Interviewer: What surface does this minibinder cover on its target, an SRPBCC family protein?

The target sequence is: MPSIRTSIRIPAPPARVWQELADISTHVEWMADAVAIRFTTDQQEGVGTTFECDTKVGPLRLVDVMEVTSWEDERRMGVRHVGLVTGTGEFTLTPAGADGGLTDLTWTESLVFPWYLGGPLGARVATPVLRRIWEGNLRRFARRI

The starting binder is: PSLRQRFDAVMAIFSPELTSLEDALEALNEALDAMEEDDPLYEATEERASYVMDKLLGVIAEMVKFIAKYMELEAELKAREGSPDN

Backbone model:
Amino acid sequence: MPSIRTSIRIPAPPARVWQELADISTHVEWMADAVAIRFTTDQQEGVGTTFECDTKVGPLRLVDVMEVTSWEDERRMGVRHVGLVTGTGEFTLTPAGADGGLTDLTWTESLVFPWYLGGPLGARVATPVLRRIWEGNLRRFARRI
Amino acid sequence: PSLRQRFDAVMAIFSPELTSLEDALEALNEALDAMEEDDPLYEATEERASYVMDKLLGVIAEMVKFIAKYMELEAELKAREGSPDN
């Protein structure tokens, strides 16, 4: 399945953007498709953090299980999807503007869904739906900064 | 034809509708990407994109229901195949 890439330029430096992004517990406040997040590790940041996300897209519901696989302060946060949905996801912060006072936040997901969630047809047509939802999520995130 | 073959044939019937809705949503998303937030057409275009997205999700939900029915029938067939005949 091809990757879905969304991005937004935020008028704040990477350190400020990271301060908001790195608190995974707050992702439910700006991700429209995230209903609840439950950590399954004591740690809530850094590599090895594992959490579940109750996900809802229209009438469709699933539990997304993730493990943090990369964590570079002010630069990137990556996860592996390890539940019914598998694959990888990553947020990348790139300094922008003349003095690095802006941030290009890029969100990439490469997902594999179980066949009973629509088969190959469902997976293909989910791309424009998820792109629209995740672009909206990024806009809501940017408004928090 | 087998149960699986009949299932595959019906799943393929969803394809034209899904493709049409997918194309429409992609086109609307591209139009929104090209608009400034103060474009006088932004709200109407966003509303249309939301409508198309809801329709697409509805079709996917119908497909999921059909798949669930297939899985029930497949399990029933496997149970009957496991029963001995004399």

Designer: Two binder helices lie against a target helix and nearby loops. The target offers hydrophobic side chains, including L60, W115, L117, V125 and V129, alongside the charged R124 and R132. All structures and changes in binding here are computed, not measured. Each design is compared with the template, the best design so far.

Interviewer: What does I60V do in the binder's second helix?

Designer: It ranks about the same. Valine still touches target L60 but no longer reaches target V125, a loss that seems to cost little.

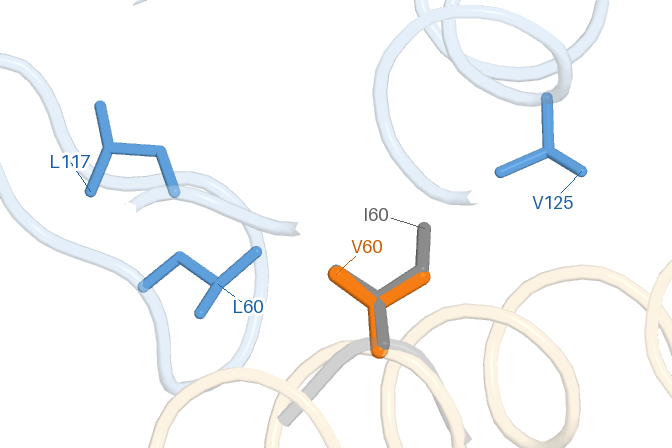
I60V beside target L60, L117 and V125, with the old side chain gray, the new one orange and target residues blue. The close-ups each come from a single predicted structure, whose polar contacts are dashed; the text follows the consensus of the predictions, so the two can differ.

Interviewer: And S15M+L18F, in the first helix?

Designer: Predicted affinity decreases sharply. In the template, S15 grazes target L121, while L18 rests on target L121 and V125. The variant cannot be placed reliably, so crowding by the larger side chains is only a guess.

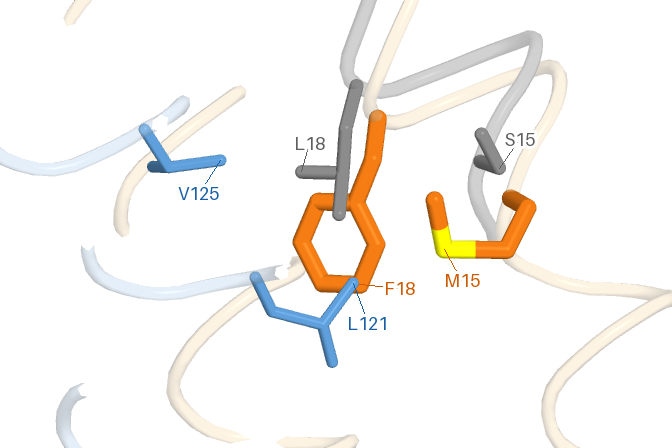
S15M+L18F with target L121 and V125.

Interviewer: What about D33E, further along that helix?

Designer: The ranking holds steady. Either acid sits near target E135, so lengthening the side chain leaves like charges together.

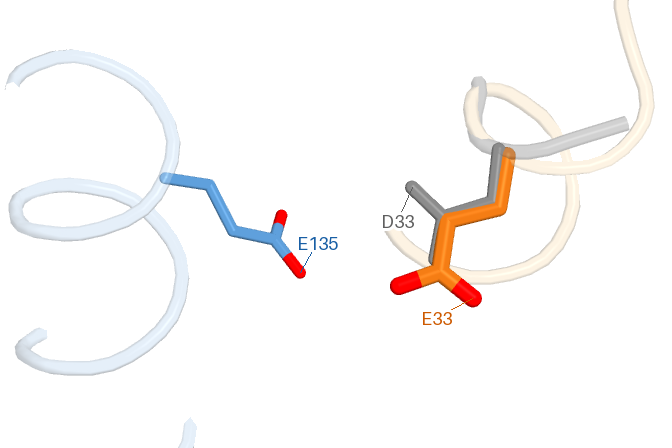
D33E near target E135.

Interviewer: How does A49T+S50F fare in the second helix?

Designer: Predicted affinity is essentially unchanged. Position 49 still skims target R132. That arginine loses its bonds to binder S50 and E46 but picks up binder N29, L32 and D33, which may compensate.

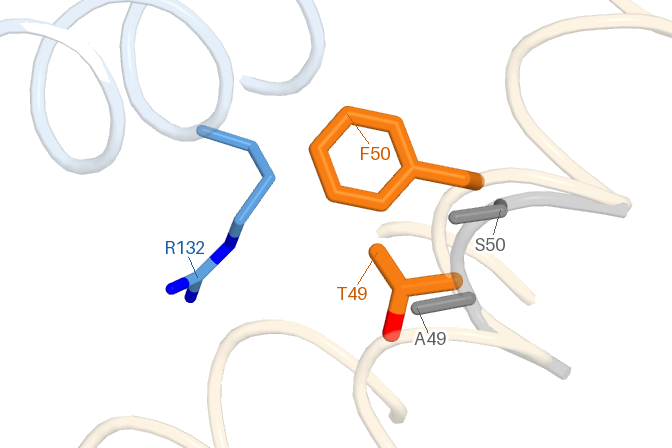
A49T+S50F beside target R132.

Interviewer: And T19P+S50E, one in each helix?

Designer: This design ranks worse. Hydrogen bonds from T19 to target R124 and from S50 to target R132 disappear, and neither replacement makes a lasting contact. Proline can also disturb a helix, but either substitution could be responsible.

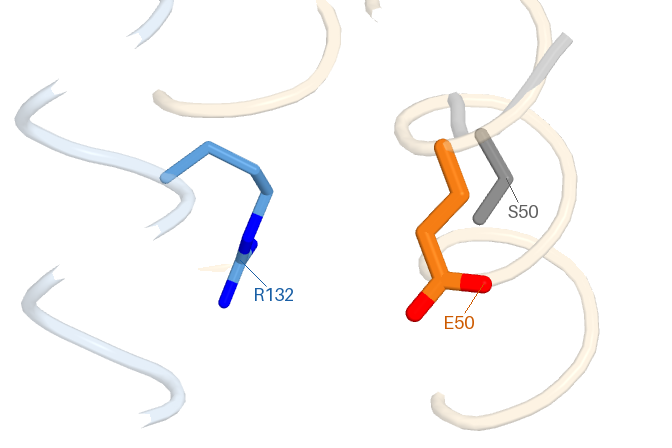
S50E with target R132.

Interviewer: What happens with S2T+D85H, near the binder's ends?

Designer: It ranks level with the template. Both positions lie in loops that make no sustained contact with the target, before or after.

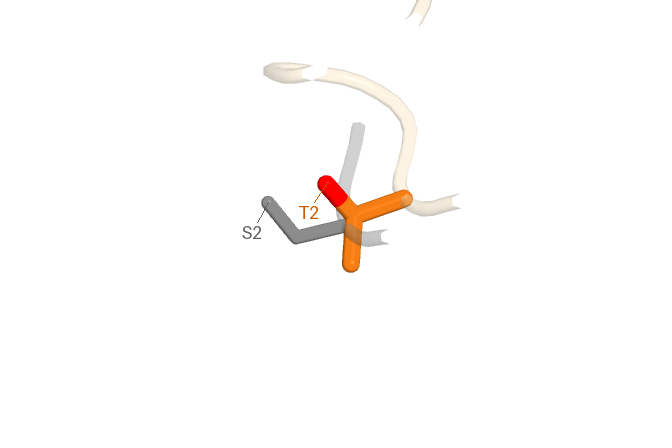
S2T, with no target residue close enough to draw.

Interviewer: What does N29Y do in the first helix?

Designer: Predicted affinity decreases. Asparagine brushes target P128 and R132, whereas tyrosine leans on the arginine. Binder L25 loses target P128 and V129, and binder E46 loses its salt bridge to target R132, suggesting the ring displaces useful neighbours.

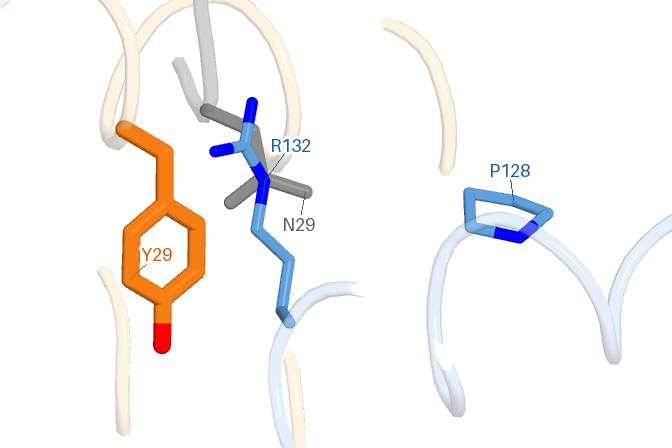
N29Y beside target P128 and R132.

Interviewer: And E46D+I60Y, in the second helix?

Designer: It ranks far better and becomes the template. D46 keeps the salt bridge to target R132 and adds a backbone hydrogen bond with it. Y60 retains target L60, trades target V125 for L117, and hydrogen-bonds to that leucine's backbone. Tyrosine plausibly suits a hydrophobic patch with an available backbone partner, though the credit cannot be divided between the substitutions.

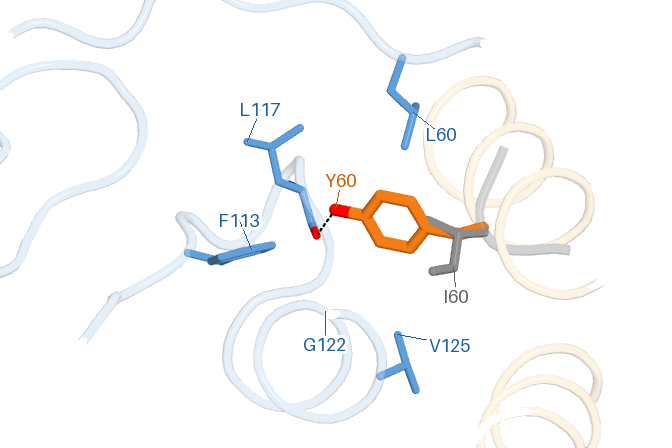
I60Y among target L60, F113, L117, G122 and V125.

Interviewer: How about A49L in the same helix?

Designer: Predicted affinity decreases greatly. Leucine presses on target R132, which alanine hardly reaches. Several binder residues gain contact with target V125, but binder N29 loses its hydrogen bond to target P128's backbone, and binder T19 and E22 lose packing. The extra bulk may shift the binder.

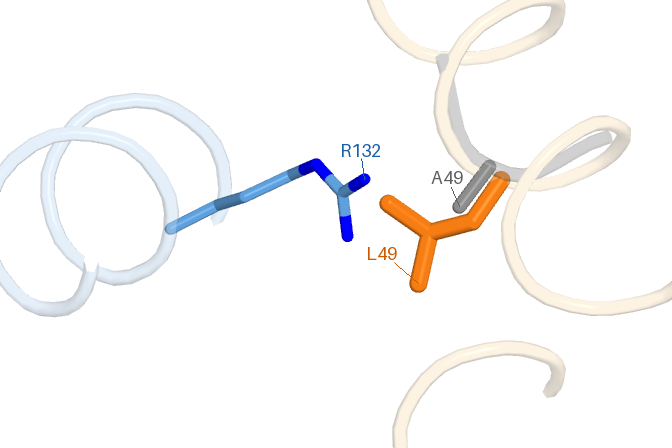
A49L next to target R132.

Interviewer: What comes of L25I+I67K, spanning both helices?

Designer: It ranks far worse. In the template, L25 covers target P128 and V129, and I67 meets target W115 and Y116. No dependable arrangement emerges for the variant. Altered branching at 25 or a charge at 67 might spoil that hydrophobic packing.

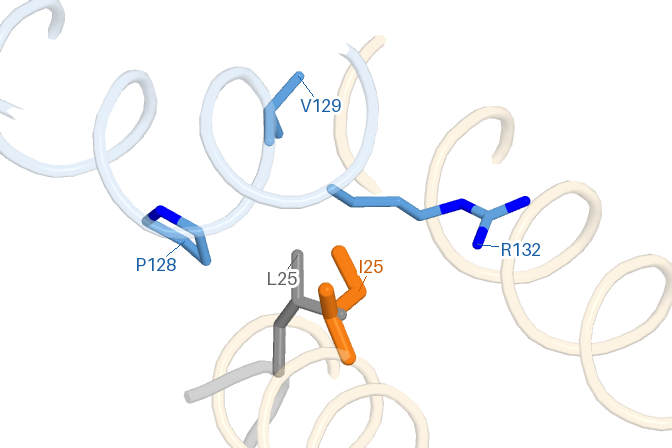
L25I with target P128, V129 and R132.

Interviewer: And M71V, late in the second helix?

Designer: The ranking scarcely moves. Valine keeps target W115 and gives up target Y116, so methionine's longer reach appears dispensable.

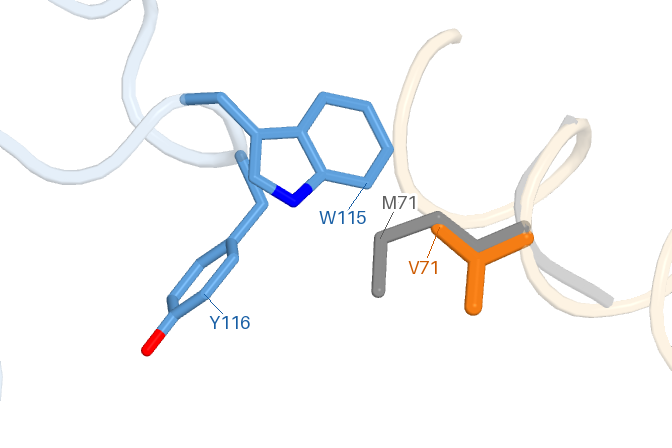
M71V beside target W115 and Y116.

Interviewer: What does S50D do alone?

Designer: Predicted affinity stays about the same. A salt bridge replaces serine's hydrogen bond to target R132, perhaps gaining no more than it costs to strip water from the charges.

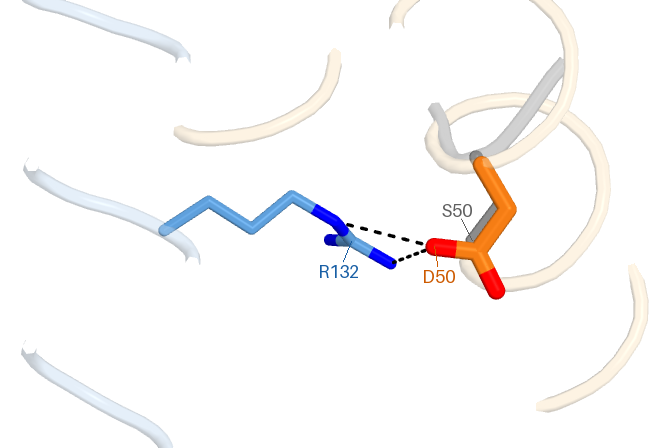
S50D near target R132.

Interviewer: And S50E+L56M, both in the second helix?

Designer: That pair ranks worse. E50 also forms a salt bridge with target R132, and M56 reaches target V125 as well as V129. Elsewhere, some packing is gained while binder T19 and E22 lose some. The contacts don't clearly explain the decline or single out either substitution.

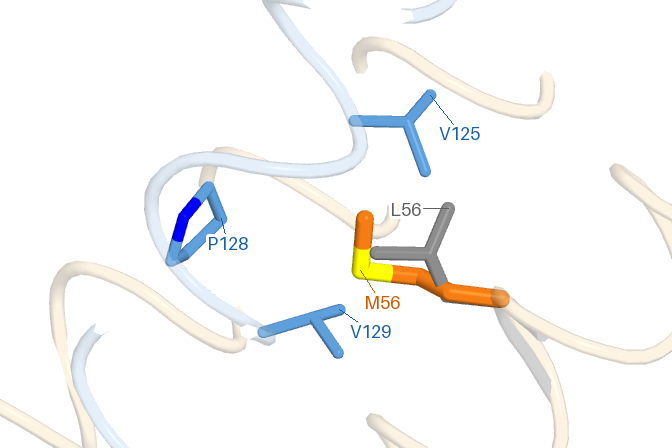
L56M with target V125, P128 and V129.

Interviewer: How does M63N+Y70V do, further along?

Designer: There is a large decrease in predicted affinity. M63 lightly touches target G118 and L121, while N63 hydrogen-bonds to the glycine's backbone. V70 loses tyrosine's contact with target W115, and the first helix's contacts rearrange. Losing the aromatic packing may matter, but its effect isn't isolated.

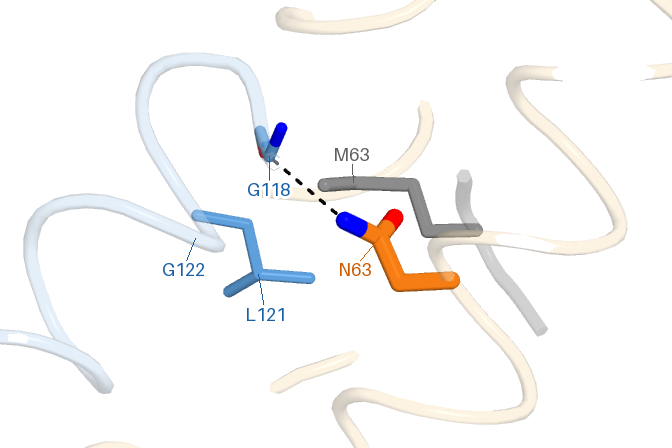
M63N beside target G118, L121 and G122.

Interviewer: What about F7M+D46R, one per helix?

Designer: It ranks worse than the template. M7 settles against target W115, which phenylalanine only grazes. R46 keeps the backbone hydrogen bond with target R132 but replaces the salt bridge with neighbouring positive charges. Repulsion is a likely cause, though F7M could contribute.

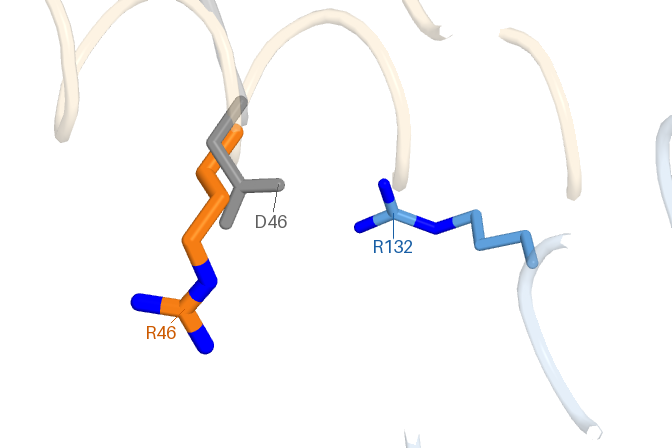
D46R next to target R132.

Interviewer: And E26W, in the first helix?

Designer: It makes no appreciable difference to the ranking. Glutamate touches target P128, while tryptophan spreads across target T127, P128 and R131. Covering more surface here apparently brings no net benefit.

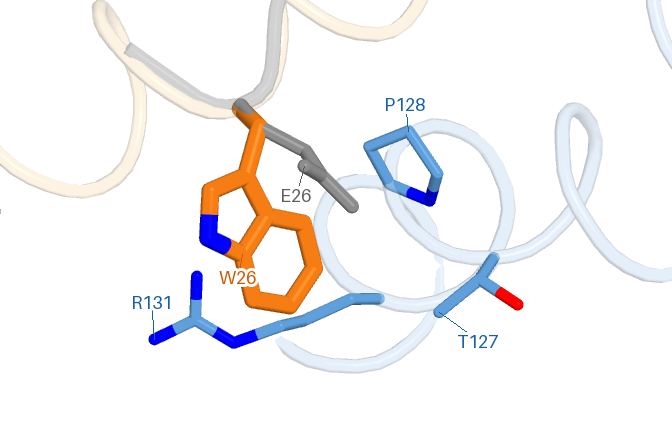
E26W with target T127, P128 and R131.

Interviewer: What does E22A do, a turn earlier?

Designer: Predicted affinity increases, and this becomes the template. E22 lies against target R124, V125 and P128 and forms a salt bridge with the arginine. Alanine keeps only the packing against that arginine, but binder E26 takes over the bridge, and binder L18 and L56 gain target V125. The smaller side chain may let its neighbours settle better.

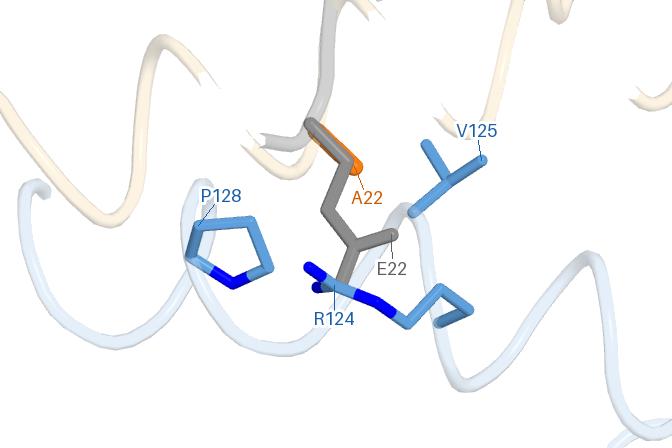
E22A beside target R124, V125 and P128.

Interviewer: Which design ranks best overall?

Designer: The one carrying E22A+E46D+I60Y, which ranks far better than the start and has a confidently predicted interface.

Its sequence is: PSLRQRFDAVMAIFSPELTSLADALEALNEALDAMEEDDPLYEATDERASYVMDKLLGVYAEMVKFIAKYMELEAELKAREGSPDN

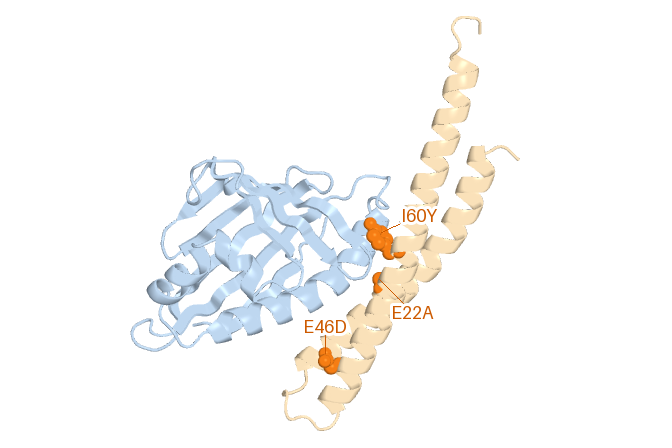
The whole complex, with the target pale blue, the binder pale orange and the side chains of E22A+E46D+I60Y as orange spheres.

Interviewer: What does this target want from a binder?

Designer: The predictions favor a hydrophobic face with well-placed polar partners. Binder L18, L25, M53, L56 and L57 cover the target helix around L121, V125 and V129. Binder Y60 supplies both ring packing and a hydrogen bond to target L117's backbone. Hydrophobic or aromatic side chains at binder 67, 70 and 71 meet target W115, with valine sufficient at 71.

For the target's arginines, the predictions favor aspartate at binder 46 and serine or aspartate at 50, facing target R132. Near target R124, they favor a small residue at binder 22, with binder D23 and E26 providing the salt bridges.

They disfavor leucine at binder 49 and tyrosine at 29. Paired substitutions also suggest caution with positive charge at binder 46 or 67, glutamate at 50, proline at 19, extra bulk at 15 and 18, and removing the ring at 70. An added contact alone is a poor guide to predicted affinity, so check what happens to its neighbours.